Client: My target is an acyl-CoA thioesterase from Apibacter: MLYQAKRWVRPEDLNPHNTLFAGRLLDWVNEQIGIATVVHLKNNKFAARNISNINFLSPARSGEVIEIGVEMINMGKSSITFKAEVFNYSTQKKMLTIDKIIMVCLDDGGNPIPHGLIF

The starting design is a 69-residue minibinder: SIEEEIKRLKAILKELKKAEKILERALDVRAENGDWNMDIMNGIFMTLFKVKYAISETEYEIKELKAML

In silico complex, binder last:
Amino acid sequence: MLYQAKRWVRPEDLNPHNTLFAGRLLDWVNEQIGIATVVHLKNNKFAARNISNINFLSPARSGEVIEIGVEMINMGKSSITFKAEVFNYSTQKKMLTIDKIIMVCLDDGGNPIPHGLIF
Amino acid sequence: SIEEEIKRLKAILKELKKAEKILERALDVRAENGDWNMDIMNGIFMTLFKVKYAISETEYEIKELKAML
Repeated sequence: MLYQAKRWVRPEDLNPHNTLFAGRLLDWVNEQIGIATVVHLKNNKFAARNISNINFLSPARSGEVIEIGVEMINMGKSSITFKAEVFNYSTQKKMLTIDKIIMVCLDDGGNPIPHGLIF
Repeated sequence: SIEEEIKRLKAILKELKKAEKILERALDVRAENGDWNMDIMNGIFMTLFKVKYAISETEYEIKELKAML
């Protein structure tokens, strides 16, 4: 299942070198990962366990349109694993790939619990 | 020079990779002890995310500089 969001890179999103500010990009990606987790788990109690193989590939500039995609690729008993990709529609280039993000479902006491989903 | 900048970036990269390993270990320690405080785990995670991004961005910059030699 793929969760996508498109964003316009606006002048206010730029660093002094006229590229998309890294902090802004990472906030958007983290938000999309959180949304994918909440929508899939149908609850908001989770912890991020790991993130691996982050590849920065190209920048984005003012006026460009990017797409942030998050896709579930695996499930354990208490965990969901996503991958993510940021694509620049204006340049037709990948900006960022993330091979694995592992989220763990928690009960009200903060302990891992089976999420009960089937992959 | 381009070569000197590459050398400086490689030194920075070495330190970033040490920070990466420390943060990965911190996540492991919390999980291994059954200590899944959501705010602490997510705080460590977000820090690790930024460090991994910085590593990859630094690697990209080194690659771009090498292409100019």

How does it sit?

Consultant: Its second helix lays F45, F49 and Y53 across a largely hydrophobic target surface that includes L26, I51, I54 and F56. The binder's loop adds W36, and D28 on its first helix forms a salt bridge with target R49. All structures and outcomes here are computed predictions, not measurements.

Client: What about L to F at position 48, in the second helix?

Consultant: That variant ranks far lower. Leucine rests against target I51, whereas phenylalanine leaves the binder without a reliable placement. The ring may be too bulky here.

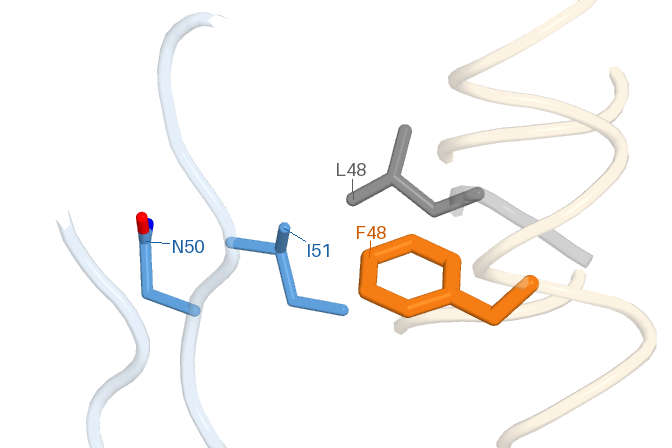
L to F at position 48 beside target N50 and I51, with the old side chain gray, the new one orange and target residues blue. Dashes in these pictures mark polar contacts in a single prediction; the discussion ignores those that don't recur across predictions.

Client: And S to Y at position 56, further along?

Consultant: It is predicted to bind worse. Serine hydrogen-bonds to the backbone of target I54 and F56 and touches N55. Tyrosine keeps only the F56 interactions, suggesting that a small polar group fits this strand better.

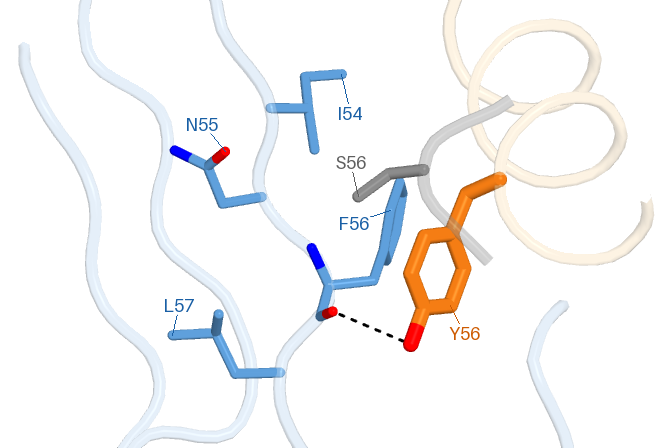
S to Y at position 56, with target I54, N55 and F56.

Client: What does I to E at position 12 do, in the first helix?

Consultant: It is predicted to improve binding, and becomes the working design. Neither residue makes lasting target contact. Elsewhere, binder N42 gains a hydrogen bond to the backbone of target F46, and binder M46 reaches target L26, so the benefit may be indirect.

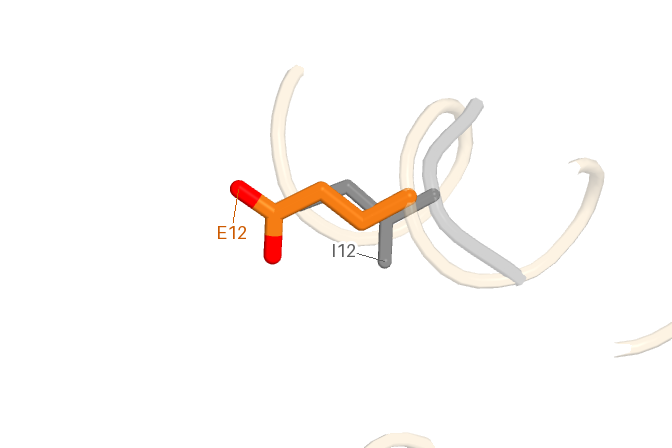
I to E at position 12, with no target residue nearby.

Client: How about F to E at position 45, in the second helix?

Consultant: The modelled interface deteriorates sharply. Phenylalanine lies against target A48, N50, I51 and I101. Glutamate finds a hydrogen bond to the N50 backbone but loses both isoleucines, and a charge probably suits that greasy patch poorly.

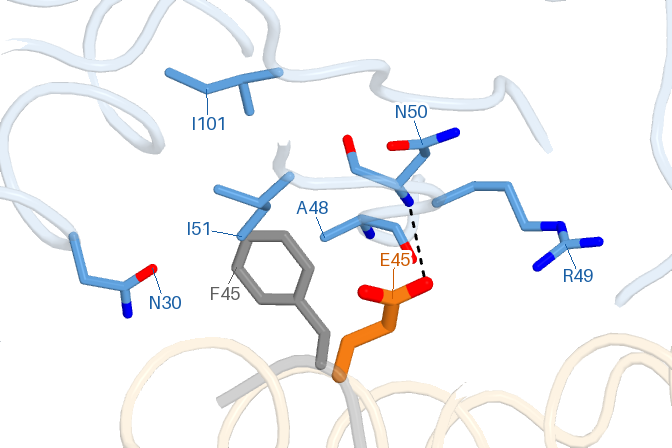
F to E at position 45, with target A48, N50, I51 and I101.

Client: And F to W at position 49, one turn along?

Consultant: It ranks lower. Tryptophan keeps phenylalanine's target partners, L26, V29, I51, I54 and I98, and adds N30 and I33. However, binder M46 and K50 lose target L26, perhaps because the larger ring disturbs the surrounding fit.

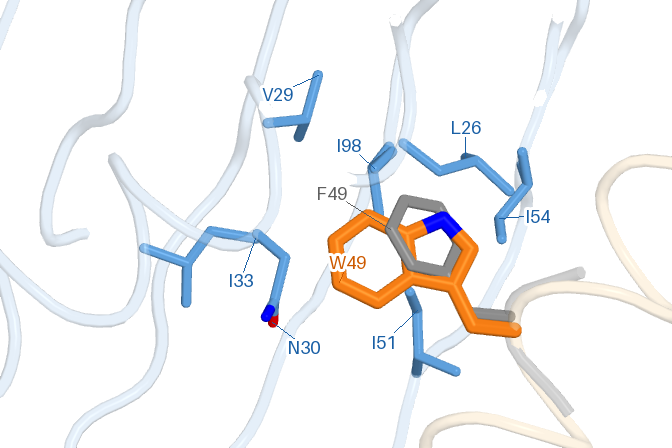
F to W at position 49, with target L26, V29, N30 and I33.

Client: Suppose we combine L to Y at position 27, L to Y at 48, S to F at 56 and Y to K at 60?

Consultant: That is far inferior by the score, with no dependable pose. Beforehand, binder L27 grazes target A48 and R49, binder L48 meets target I51, and binder S56 and Y60 both contact target F56. Aromatics at 48 and 56 echo earlier setbacks, but no single change can be blamed.

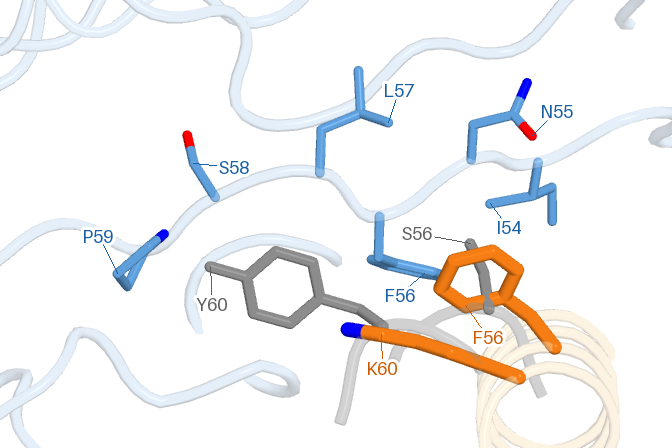
S to F at position 56 and Y to K at 60, with target I54 through P59.

Client: What about I to T at position 44, in the second helix?

Consultant: It ranks higher and joins E12 in the working design. Threonine is smaller and more polar, but neither residue consistently touches the target, so the contacts don't explain the gain.

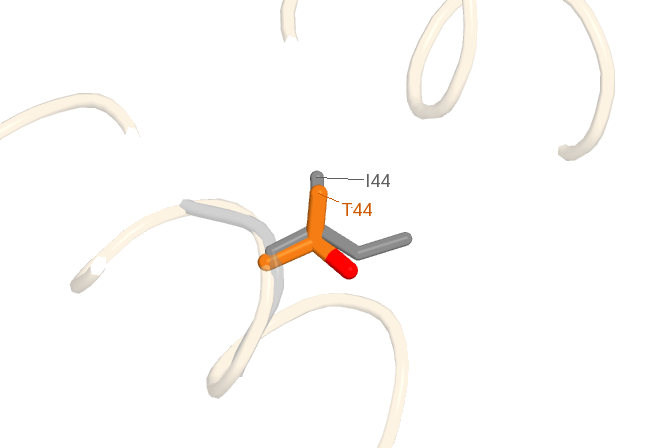
I to T at position 44, with no target residue nearby.

Client: And E to V at position 57, on the same helix?

Consultant: Predicted binding is essentially unchanged, so glutamate stays. Both side chains lean on target F56, a contact that apparently doesn't need the charge.

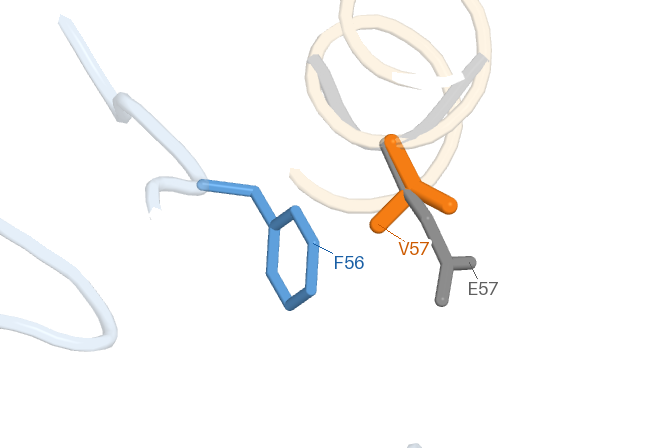
E to V at position 57, beside target F56.

Client: What of L to N at position 27, D to I at 28, M to L at 41 and F to L at 49 together?

Consultant: That variant is predicted to bind far worse. The binder shifts, and although position 27 still grazes the target, the salt bridge to target R49 disappears. Position 41 moves from target A47 to F46, position 49 loses target L26, V29 and I98, and binder W36 loses target R49 and V104. The changes' individual costs can't be separated here.

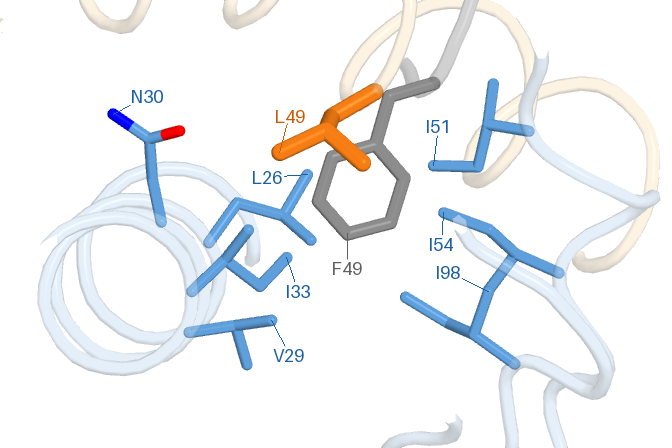
F to L at position 49, with target L26, V29, I51 and I98.

Client: And D to W at position 28 alone?

Consultant: It is predicted to impair binding. Aspartate pairs with the positive charge of target R49, while tryptophan finds no stable partner. The missing salt bridge is the likely cause.

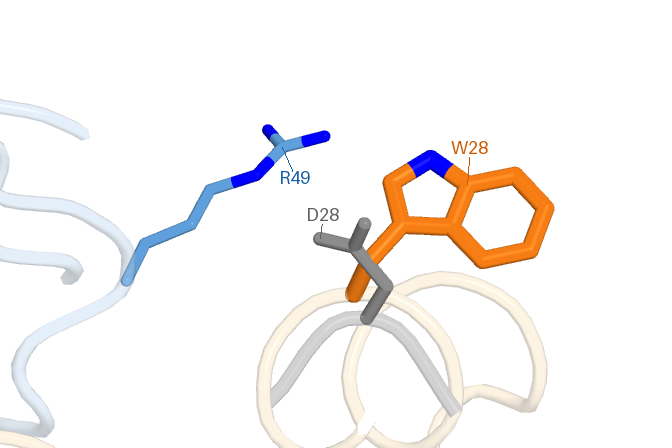
D to W at position 28, beside target R49.

Client: In the loop, what does W to Q at position 36 do?

Consultant: It ranks far lower. Tryptophan spans target A47, R49, V104, L106 and P112, whereas glutamine only brushes G110. Binder N42 also loses its hydrogen bonds to the backbone of target F46 and A48. The broad ring seems to anchor this end of the binder.

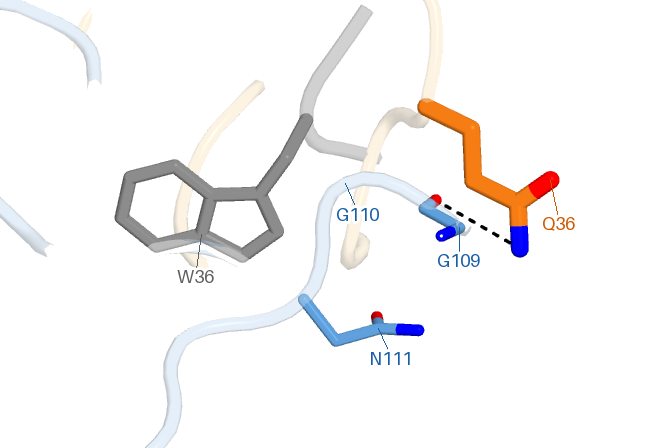
W to Q at position 36, with the old binder overlaid on the new pose near target G109, G110 and N111.

Client: How does F to M at position 45 fare?

Consultant: It is inferior by the score. Methionine keeps target A48, N50 and I51 and adds R49, but, like glutamate, loses I101. Hydrophobicity alone appears insufficient without the ring's shape.

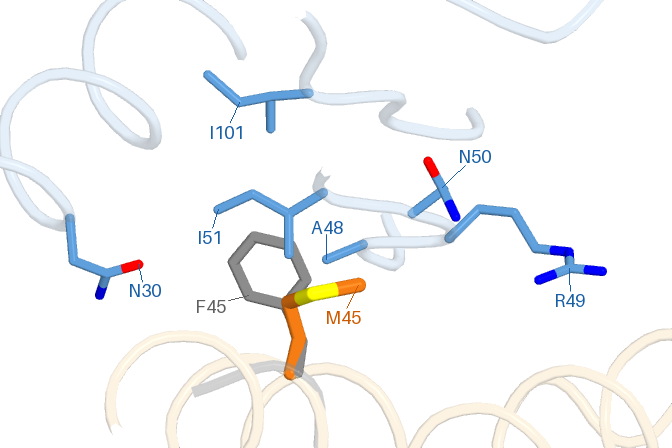
F to M at position 45, with target A48, R49, I51 and I101.

Client: And M to L at position 41 by itself, early in the second helix?

Consultant: The modelled interface deteriorates greatly. Both residues touch target A47, but binder N42 loses its hydrogen bond to the target F46 backbone. Branched leucine may fit less easily than flexible methionine, though the contacts hardly explain so large a drop.

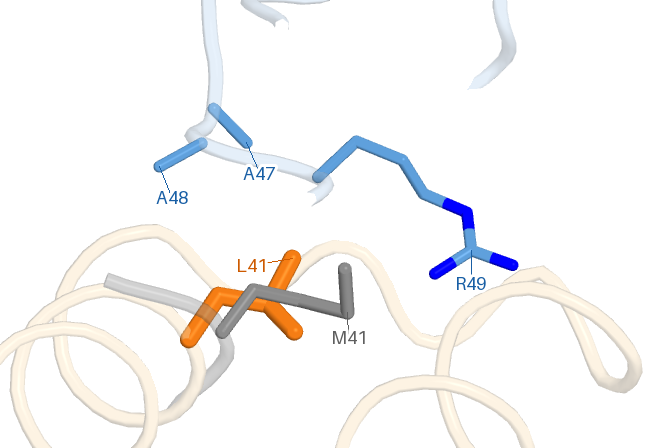
M to L at position 41, with target A47, A48 and R49.

Client: What about F to W at position 49, now that the binder carries T44?

Consultant: It is predicted to bind worse than the working design. Both rings meet the same hydrophobic target residues, so the contacts offer no clear reason.

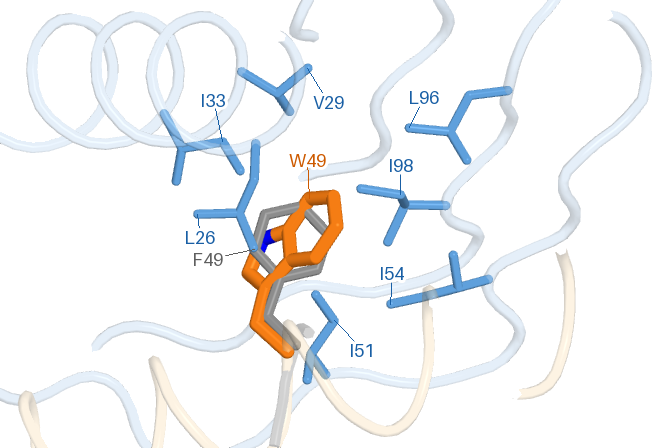
F to W at position 49, with target L26, I51, I54 and I98.

Client: Suppose we combine E to D at position 24, V to E at 29, E to K at 59 and Y to F at 60?

Consultant: This variant is superior by the score, and all four changes enter the working design. On the first helix, D24 now lightly touches target N50. Positions 29 and 59 have no persistent target contact before or after. On the second helix, F60 drops the hydroxyl but keeps a ring against target F56 and L57. Which change helps is unresolved.

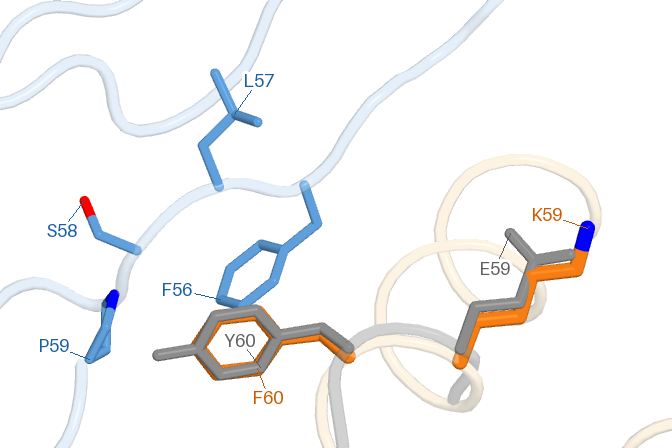
Y to F at position 60 and E to K at 59, with target F56 through P59.

Client: And F to W at position 49 on that background?

Consultant: It ranks lower again. Tryptophan gains target I33 but gives up I54, consistent with a pocket better matched to phenylalanine.

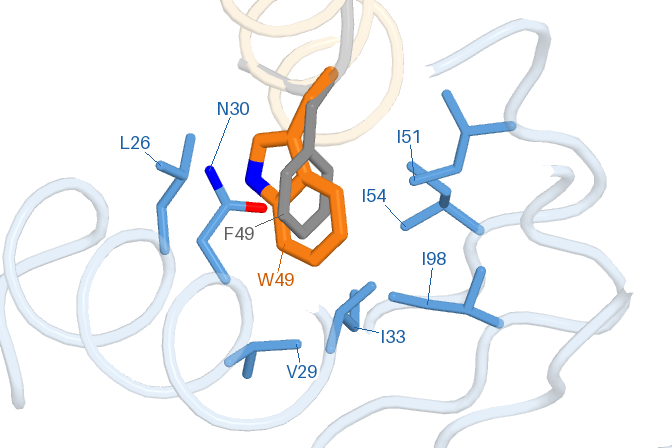
F to W at position 49, with target L26, I33, I51 and I54.

Client: Which design comes out best overall?

Consultant: The one carrying E12, D24, E29, T44, K59 and F60, which ranks far higher than the start and has a confidently modelled interface: SIEEEIKRLKAELKELKKAEKILDRALDERAENGDWNMDIMNGTFMTLFKVKYAISETKFEIKELKAML

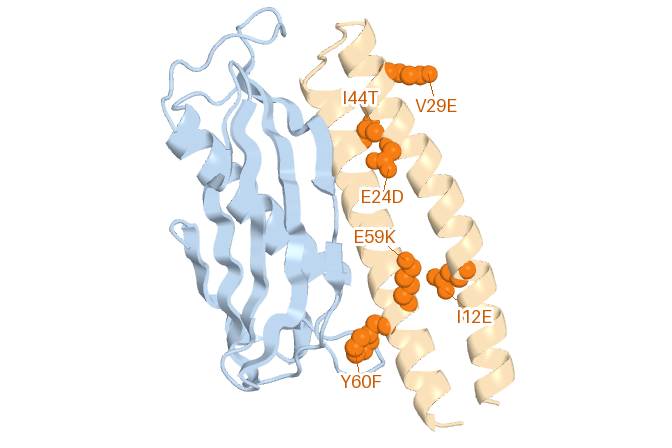
The final complex, with the target pale blue, the binder pale orange and side chains that differ from the start as orange spheres.

Client: So what does this target want from a binder?

Consultant: The predictions favor a hydrophobic face with closely fitted side chains. On the binder, that means tryptophan at 36, methionine at 41, leucine at 48 and phenylalanine at 45 and 49, with rings at 53 and 60 against target F56. They also favor aspartate at 28 for target R49, and binder N42 and S56 for hydrogen bonds to the target's strand backbone, although N42 and Y53 are never varied. Away from direct contact, polar residues at binder positions 12 and 44 rank higher.

The predictions argue against aromatic bulk at 28, 48 or 56, a larger ring at 49, leucine at 41, and giving up the rings at 36 or 45, especially for a negative charge at 45.